Reading a computed binder design run against UPF0102 protein DBY42_05730

The target is UPF0102 protein DBY42_05730, from a Bacillota bacterium.

Target sequence: MDNQSKGKRGEALAEAYLVEHGYWILARRYRCQRGENDLIAQRGNTLCFCEVKARSGLRYGSGAEAVTRTKRVAATQAAMHYLMEHPHQGPLRFDVLEVDLSTGQVRHIPSAFEAVLD

Starting binder: MITLDKLIAKQQALSKEYLAKDRAGSDLSKVRKDARELLKEAKELKKANEESPNYDPKAQLLIKRSIVILNRIID

Folding the sequences together gives this model.
């Protein structure tokens, strides 16, 4: 399974997890010139911009690494572009979903990082 | 000085105009000019909240969101 297929499967598993836990999926692979979000989901009044980390046959522990500042900036930029199209004044959250492709298990890390607004 | 509700309303209107004109390939000069003017007001509101004895952190986050969006329109 190549990296593109692993990424797509990981995102599908993450999406299924979010739907099972009461989230509405608003966008998939949302991209703009300055960034991207793998999934955009909402539960209640909280809008969640999600990064999906999928692994297959990989070492344990490395999937818990912090999101780099460059990725946090890119995710924030895509999120603000999304708000240009879909206004929302409620809370925003930036989440990570870790997917183990060998088991199909998803670990959801809510509020994995803060928006970079400065 | 602009209120937070007016800042958000004006920023949302400019965002809608920007996206429509950008998709149509229309001239963006006016919407960018209006965004630069609103950005000045947003920065004034941001500073006023920062210096207020009744600092409102929720308002500050909303002002910062509008500032980032306005900068994207200007860019």
């Amino acid at each position: 399974m190549d990296n593109q297929s692993k990424g797509k499967r990981g995102e599908a598993l993450a999406e299924a997890y979010l739907v099972e836990h009461g989230y509405w999926i608003l966008a998939r692979r949302y991209r703009c010139q300055r960034g991207e979000n793998d999934l955009i989901a909402q539960r209640g009044n909280t809008l969640c911009f999600c990064e999906v980390k999928a692994r297959s046959g990989l070492r344990y522990g490395s999937g818990a690494e912090a999101v780099t500042r460059t990725k946090r900036v890119a995710a924030t930029q895509a999120a603000m572009h999304y708000l240009m199209e879909h206004p929302h004044q409620g809370p925003l959250r930036f989440d990570v979903l870790e997917v183990d492709l060998s088991t199909g298990q998803v670990r959801h890390i809510p509020s994995a990082f803060e928006a970079v607004l400065d | 000085m602009i209120t937070l509700d007016k800042l958000i309303a004006k920023q949302q209107a400019l965002s809608k105009e920007y996206l429509a004109k950008d998709r149509a390939g229309s001239d963006l000069s006016k919407v960018r000019k209006d965004a630069r003017e609103l950005l000045k007001e947003a920065k004034e509101l941001k500073k006023a909240n920062e210096e207020s004895p009744n600092y409102d952190p929720k308002a500050q986050l909303l002002i910062k969101r509008s500032i980032v969006i306005l900068n994207r329109i200007i860019d």

Every structure and every ranking here is a computed prediction; nothing was measured.

Problem: The starting design is the first incumbent. A candidate makes three replacements in the binder: tyrosine 18 to phenylalanine on helix 1, glutamate 37 to lysine on helix 2, and isoleucine 69 to leucine on helix 3. Does the set help?

Solution: The candidate ranks higher and becomes the incumbent, carrying all three replacements. Phe18 keeps the packing that Tyr18 had on the target's Met84. Leu69 still packs on Met80 but trades Met84 for Leu83. Residue 37 has no steady target contact before or after. Binder Arg65 also gains a hydrogen bond to the backbone of the target's His88. The three changes came together, so none can be credited alone.

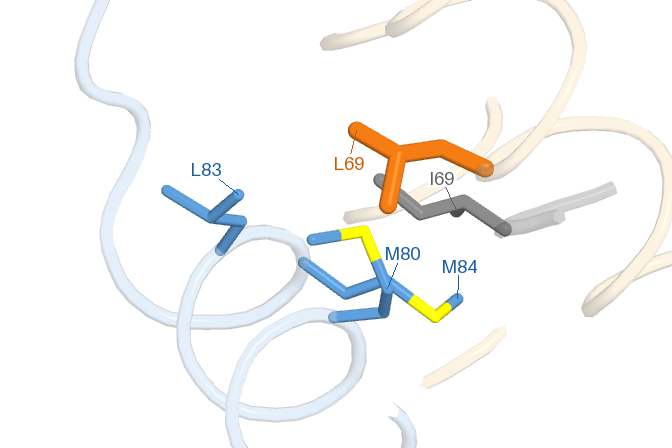
Isoleucine 69 to leucine, with the old side chain gray, the new one orange and the target's Met80, Leu83 and Met84 blue. These views use one predicted model apiece and draw its polar contacts as dashes; only those that persist from model to model count as bonds in the text.

Problem: Near the end of helix 3, the next candidate takes arginine 72 to isoleucine, swapping a long charged side chain for a compact greasy one. Is that a gain?

Solution: It ranks lower, and the incumbent stays. Arg72 hydrogen-bonds to the target's Gln77 and packs on Met80, His81 and Met84, although it also lies near the like-charged Arg34. Ile72 keeps only the Met84 packing. A likely reason is that isoleucine's side chain cannot hydrogen-bond, so the link to Gln77 has no substitute.

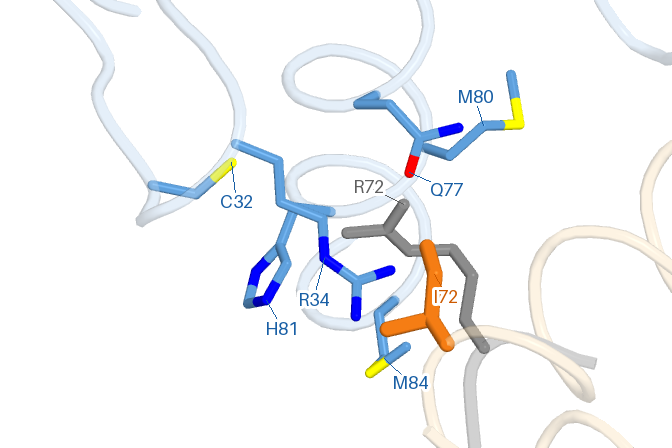
Arginine 72 to isoleucine, beside the target's Cys32, Arg34, Gln77, Met80, His81 and Met84.

Problem: Three replacements now arrive together: leucine 19 to phenylalanine on helix 1, with arginine 65 to lysine and valine 68 to asparagine on helix 3. Can the binder absorb them?

Solution: The candidate ranks far lower and is dropped. In the incumbent, Leu19 packs on the target's Met84 and Glu85, Val68 packs on Met80 and Leu117, and Arg65 packs on Leu92 while hydrogen-bonding to the backbone of His88 and Gly90. With the changes in, the model cannot place the binder reliably, so there are no new contacts to compare. Putting polar asparagine among nonpolar neighbors may contribute, but the set doesn't show which change does the harm.

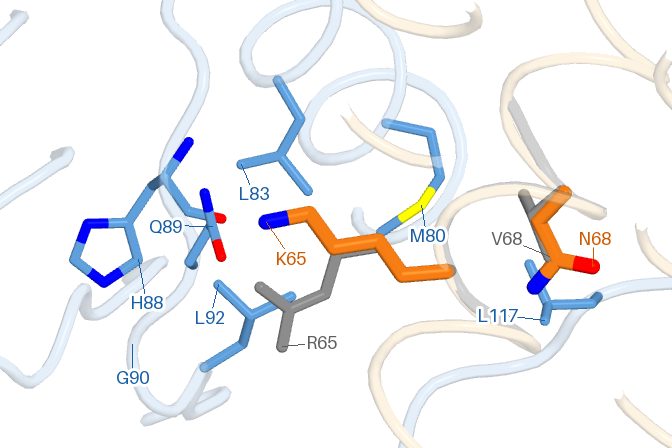
Arginine 65 to lysine and valine 68 to asparagine, laid onto the earlier design's pose, near the target's Met80, Leu83, His88, Gln89, Gly90, Leu92 and Leu117.

Problem: Another trio follows: phenylalanine 18 to methionine on helix 1, arginine 65 to histidine on helix 3, and aspartate 75 to tyrosine in the loop at the binder's end. How does it fare?

Solution: The modelled interface deteriorates badly, and the incumbent holds. Before the change, Phe18 packs on the target's Met84, Arg65 holds the His88 and Gly90 backbone, and Asp75 forms a salt bridge with the target's Arg34. Afterwards no dependable placement is predicted. Tyrosine lacks the negative charge that pairs with Arg34, which may matter, but the three effects cannot be separated.

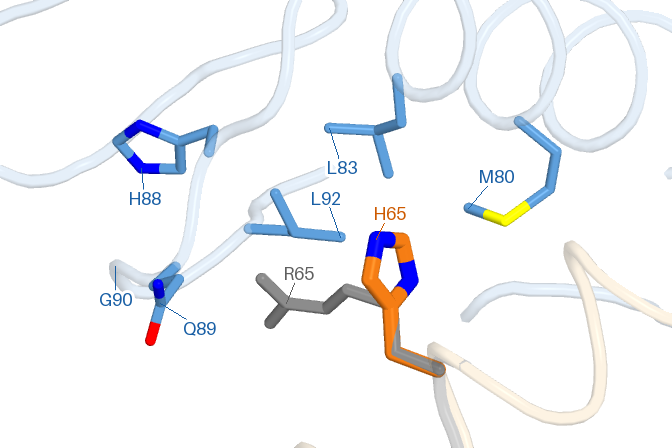
Arginine 65 to histidine, laid onto the earlier design's pose, near the target's Met80, Leu83, His88, Gln89, Gly90 and Leu92.

Problem: A single replacement now tests helix 3: leucine 69 to arginine. Will a long, positively charged side chain do at this position?

Solution: This candidate ranks far lower, so leucine stays. Leu69 packs on the target's Met80 and Leu83, both nonpolar. With arginine there, the model loses its confidence in where the binder sits. The probable reason is that a charge is costly to bury against greasy neighbors.

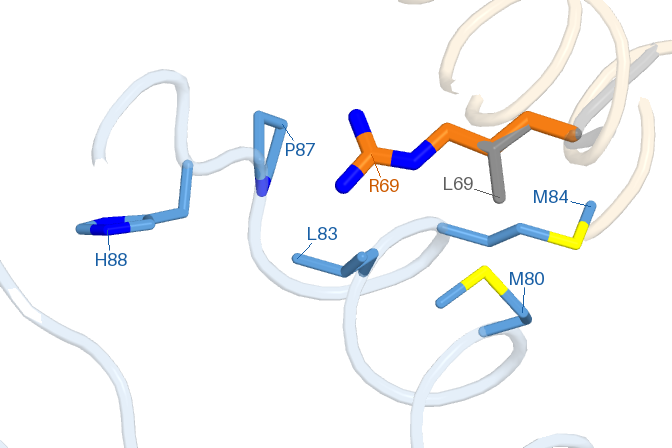
Leucine 69 to arginine, laid onto the earlier design's pose, near the target's Met80, Leu83, Met84, Pro87 and His88.

Problem: On helix 1, arginine 23 becomes lysine. The positive charge remains, but its shape changes. Does the ranking move?

Solution: It hardly moves; the candidate ranks about level and the incumbent is kept. Arg23 forms a salt bridge with the target's Glu85, while Lys23 makes no steady target contact. The inference is that this salt bridge adds little to the predicted binding.

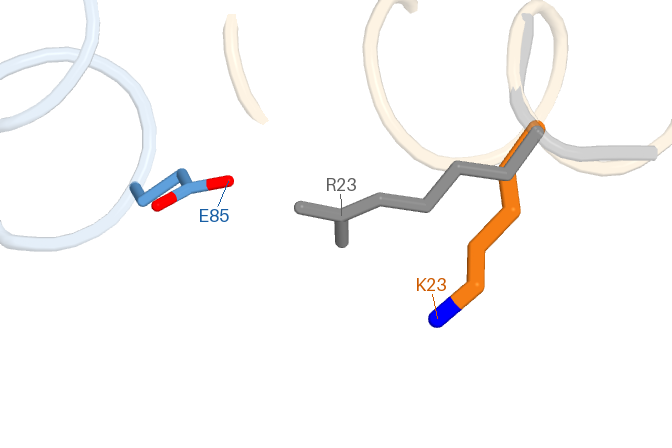
Arginine 23 to lysine, beside the target's Glu85.

Problem: Position 72 on helix 3 comes up again, this time as arginine 72 to tyrosine. What might an aromatic ring do there?

Solution: The candidate ranks higher and becomes the incumbent, with Tyr72 carried forward. The hydrogen bonds to the target's Gln77 are gone, but Tyr72 packs on Arg34, Gln77, Met80, His81 and Met84, and its backbone hydrogen-bonds to Arg34. Binder Leu19 also gains packing on His81. Tyrosine's broad ring probably makes up in packing for what it gives away in hydrogen bonding.

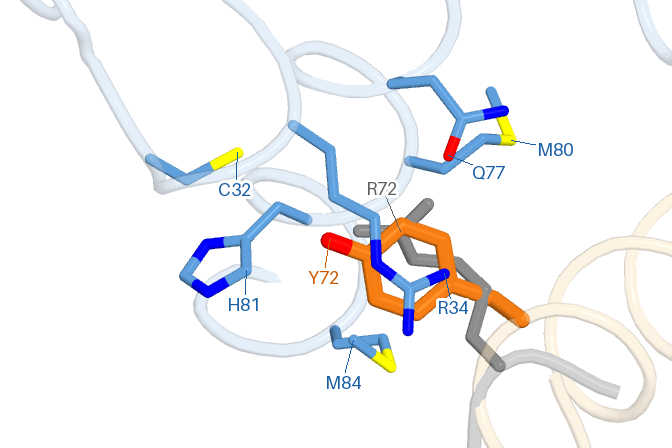
Arginine 72 to tyrosine, beside the target's Cys32, Arg34, Gln77, Met80, His81 and Met84.

Problem: Arginine 65 to lysine, seen earlier in a trio, is now tried alone. Is a positive charge all this helix 3 position needs?

Solution: Apparently not: the candidate ranks far lower, and Arg65 stays. The arginine hydrogen-bonds to the backbone of the target's His88 and Gly90 and packs on Leu92. With lysine, no trustworthy placement emerges. Lysine has the same charge but a smaller hydrogen-bonding group, which may be why it cannot stand in.

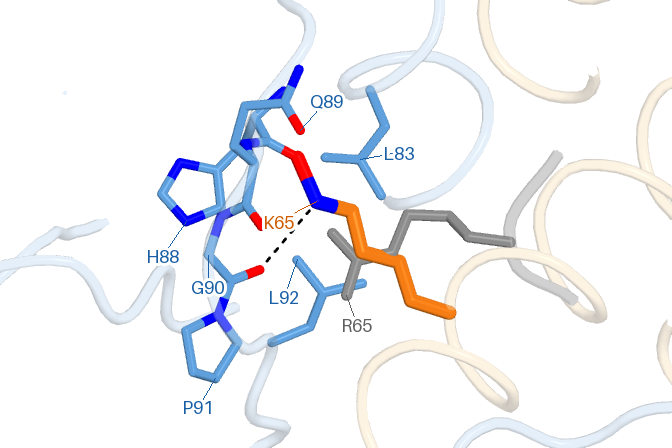
Arginine 65 to lysine, near the target's Leu83, His88, Gln89, Gly90, Pro91 and Leu92.

Problem: The same position is offered a short, uncharged polar side chain: arginine 65 to asparagine. Can it do the job?

Solution: It ranks lower, and the incumbent remains. Asn65 still hydrogen-bonds to the backbone of the target's Gly90 and packs on Leu92, but the bond to His88 is lost. Elsewhere, Val68 loses Leu117 and Tyr72 loses its contacts with Arg34, while binder Asp22 gains a salt bridge to Arg34 and Leu61 packs on Gly90 and Pro91. Asparagine is probably too short to cover all that arginine does.

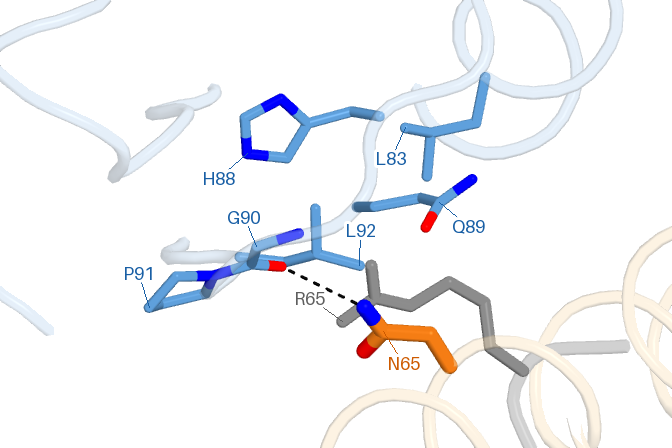
Arginine 65 to asparagine, near the target's Leu83, His88, Gln89, Gly90, Pro91 and Leu92.

Problem: Back on helix 1, arginine 23 to glutamine removes the charge altogether. Does that cost more than lysine did?

Solution: No, the ranking is essentially unchanged, and the incumbent is retained. The salt bridge to the target's Glu85 disappears and Gln23 finds no steady contact in its place. This agrees with the lysine result: the position seems to tolerate losing its pairing.

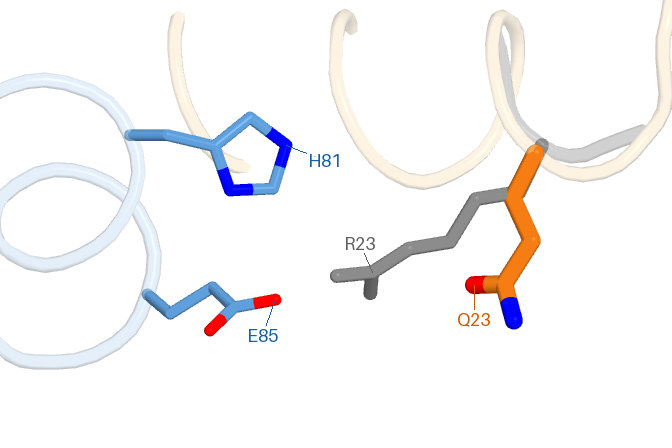
Arginine 23 to glutamine, beside the target's His81 and Glu85.

Problem: Elsewhere on helix 1, leucine 19 becomes glutamine, a polar side chain only modestly longer. Is the difference small enough to pass?

Solution: Far from it; the candidate ranks much lower, and Leu19 stays. The leucine packs on the target's His81, Met84 and Glu85. With glutamine, the predicted placement is no longer dependable. Polarity is the likely fault, since glutamine gives up the greasy surface that leucine offers Met84.

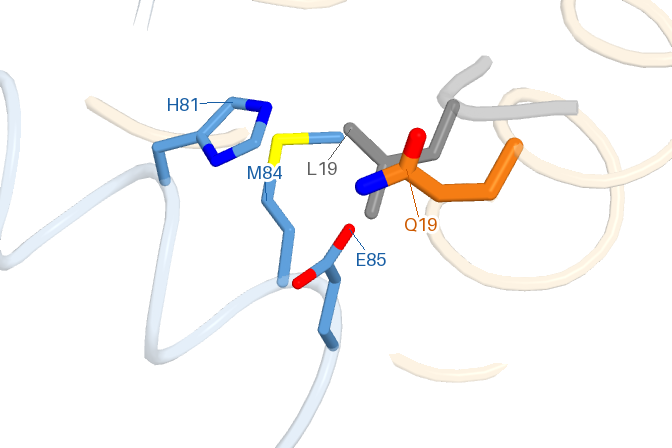
Leucine 19 to glutamine, beside the target's His81, Met84 and Glu85.

Problem: Three replacements come together: phenylalanine 18 to tyrosine, leucine 69 to isoleucine and tyrosine 72 to isoleucine. The first two restore starting residues, while the third repeats a residue already tried at 72. Where does this land?

Solution: The modelled interface improves, and all three replacements enter the incumbent. Tyr18 still packs on the target's Met84. Ile69 packs on Met80 and Met84, where Leu69 had only Met80. Ile72 keeps Met80 and Met84 but gives up Arg34, Gln77 and His81. Binder Lys64 gains Leu117, while Arg65 gains Met80 and loses its bond to the His88 backbone. This mixed exchange doesn't clearly explain the gain. Isoleucine 72 ranked lower when tried alone beside Phe18 and Leu69, so its value may depend on its neighbors.

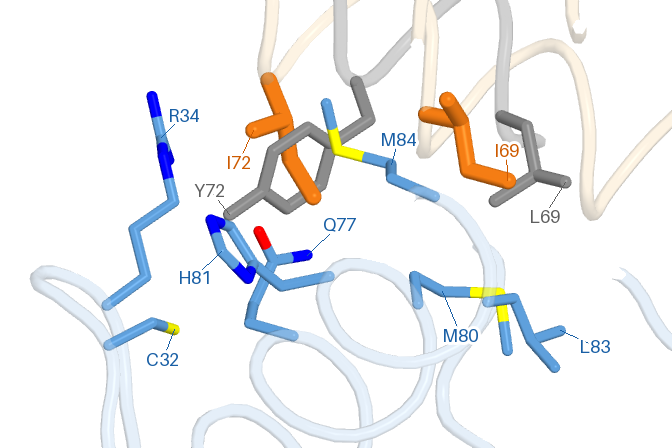
Tyrosine 72 to isoleucine and leucine 69 to isoleucine, beside the target's Cys32, Arg34, Gln77, Met80, His81, Leu83 and Met84.

Problem: Isoleucine 69 to glutamate places a negative charge on helix 3. Could the opposite sign succeed where arginine failed?

Solution: It ranks far lower too, and the incumbent stays. Ile69 packs on the target's Met80 and Met84; with Glu69, the model finds no pose it trusts. Charge of either sign appears unwelcome beside these methionines.

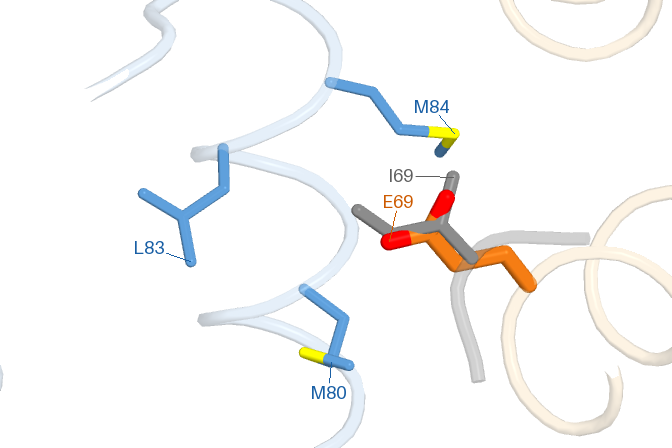
Isoleucine 69 to glutamate, near the target's Met80, Leu83 and Met84.

Problem: Tyrosine suited position 72 in an earlier incumbent. What about isoleucine 69 to tyrosine?

Solution: This candidate ranks far lower and is not kept. Tyr69 still packs on the target's Met80 and Met84, so the local contacts survive. The losses are on helix 1: Ile8 leaves Gln89, Gln12 leaves Pro87, and Arg23 loses its salt bridge with Glu85. The larger side chain may push the helices out of their shared fit.

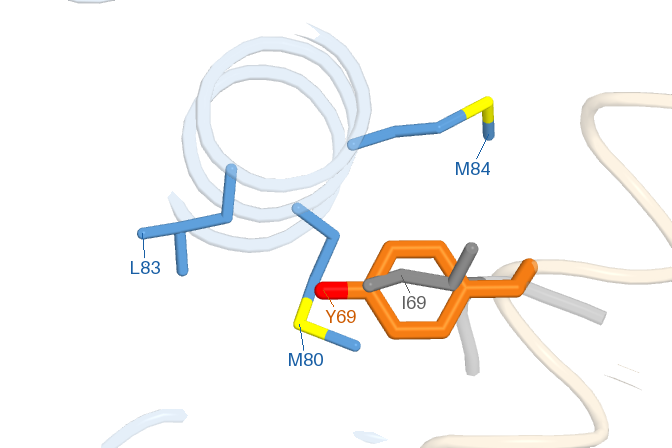
Isoleucine 69 to tyrosine, near the target's Met80, Leu83 and Met84.

Problem: One more trio: leucine 19 to methionine on helix 1, with leucine 61 to lysine and isoleucine 69 to valine on helix 3. Two of these are mild changes. Is the set mild overall?

Solution: It isn't; the candidate ranks far lower, and the incumbent stands. Met19 keeps the target's Met84 and Glu85 and adds His81. Lys61 sits at the margin, as Leu61 did. Val69 keeps Met84 but loses Met80, perhaps because it is smaller. Arg65 also loses its hydrogen bond to the Gly90 backbone. The blame cannot be divided among the three.

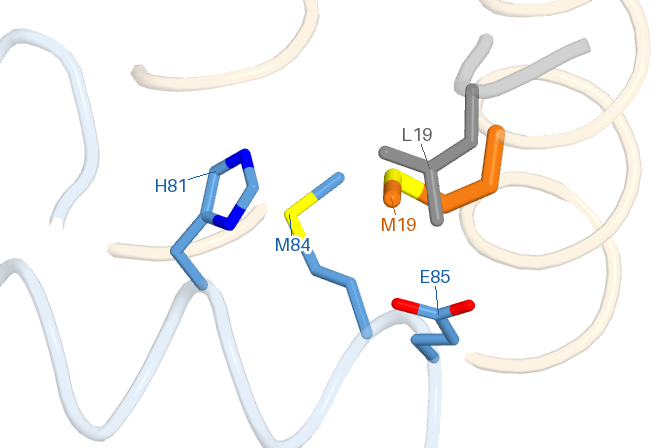
Leucine 19 to methionine, beside the target's His81, Met84 and Glu85.

Problem: Arginine 65 to isoleucine swaps charge for a purely greasy side chain. Can packing alone serve here?

Solution: Not as well: the candidate ranks lower, and Arg65 is retained. Ile65 packs on the target's Met80 and Leu117, but Leu92 and the hydrogen bond to the Gly90 backbone are lost. Isoleucine's side chain cannot make that bond, which probably explains part of the drop.

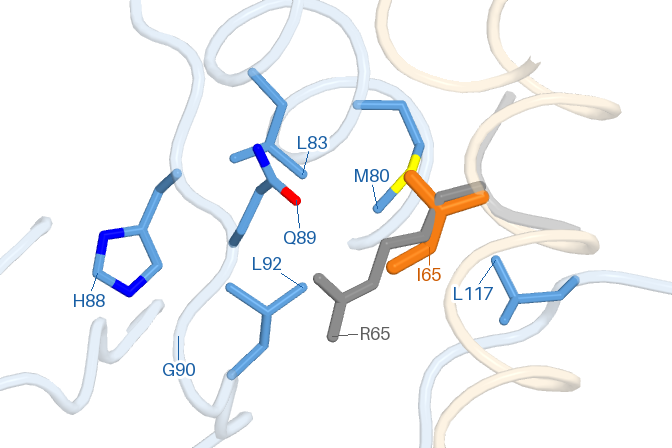
Arginine 65 to isoleucine, near the target's Met80, Leu83, His88, Gln89, Gly90, Leu92 and Leu117.

The overall best is therefore the candidate that brought in Tyr18, Ile69 and Ile72 together. It is predicted to rank far higher than the starting design, and differs from it only in Lys37 and Ile72.

Final binder: MITLDKLIAKQQALSKEYLAKDRAGSDLSKVRKDARKLLKEAKELKKANEESPNYDPKAQLLIKRSIVILNIIID

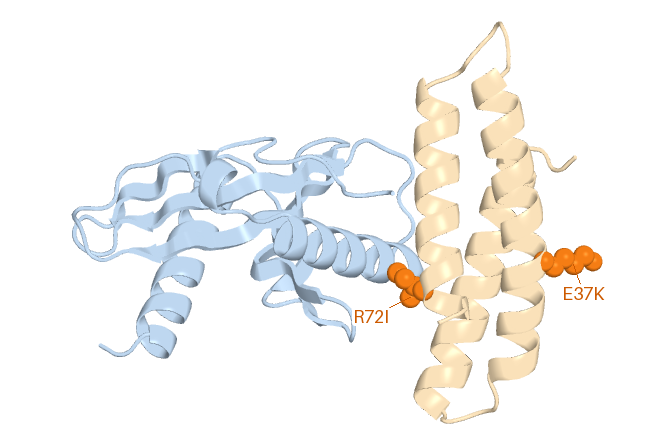
The whole final complex, with the target pale blue, the binder pale orange and the side chains that differ from the start shown as orange spheres.

What does this target want from a binder? The predictions favor two helices that share a greasy patch centered on the target's Met80 and Met84. Position 69 carries much of it and favors isoleucine or leucine; arginine, glutamate and tyrosine each fail badly there, and valine is unproven because it came in a set. Position 19 favors leucine over polar glutamine, while phenylalanine and methionine appeared only in failing sets. At 18, tyrosine and phenylalanine both occur in leading designs.

Position 65 favors arginine, which combines packing with a hydrogen bond to the target's loop backbone at Gly90. Lysine, asparagine and isoleucine all rank lower there, so neither charge, polarity nor grease suffices alone. Position 72 depends on context: tyrosine beat arginine, and isoleucine appears in the best design despite an earlier loss. Position 23 looks free to vary. Asp75 pairs with the target's Arg34, but its worth was never tested alone. Above all, the predictions advise against putting charge at 69 or trading away Arg65.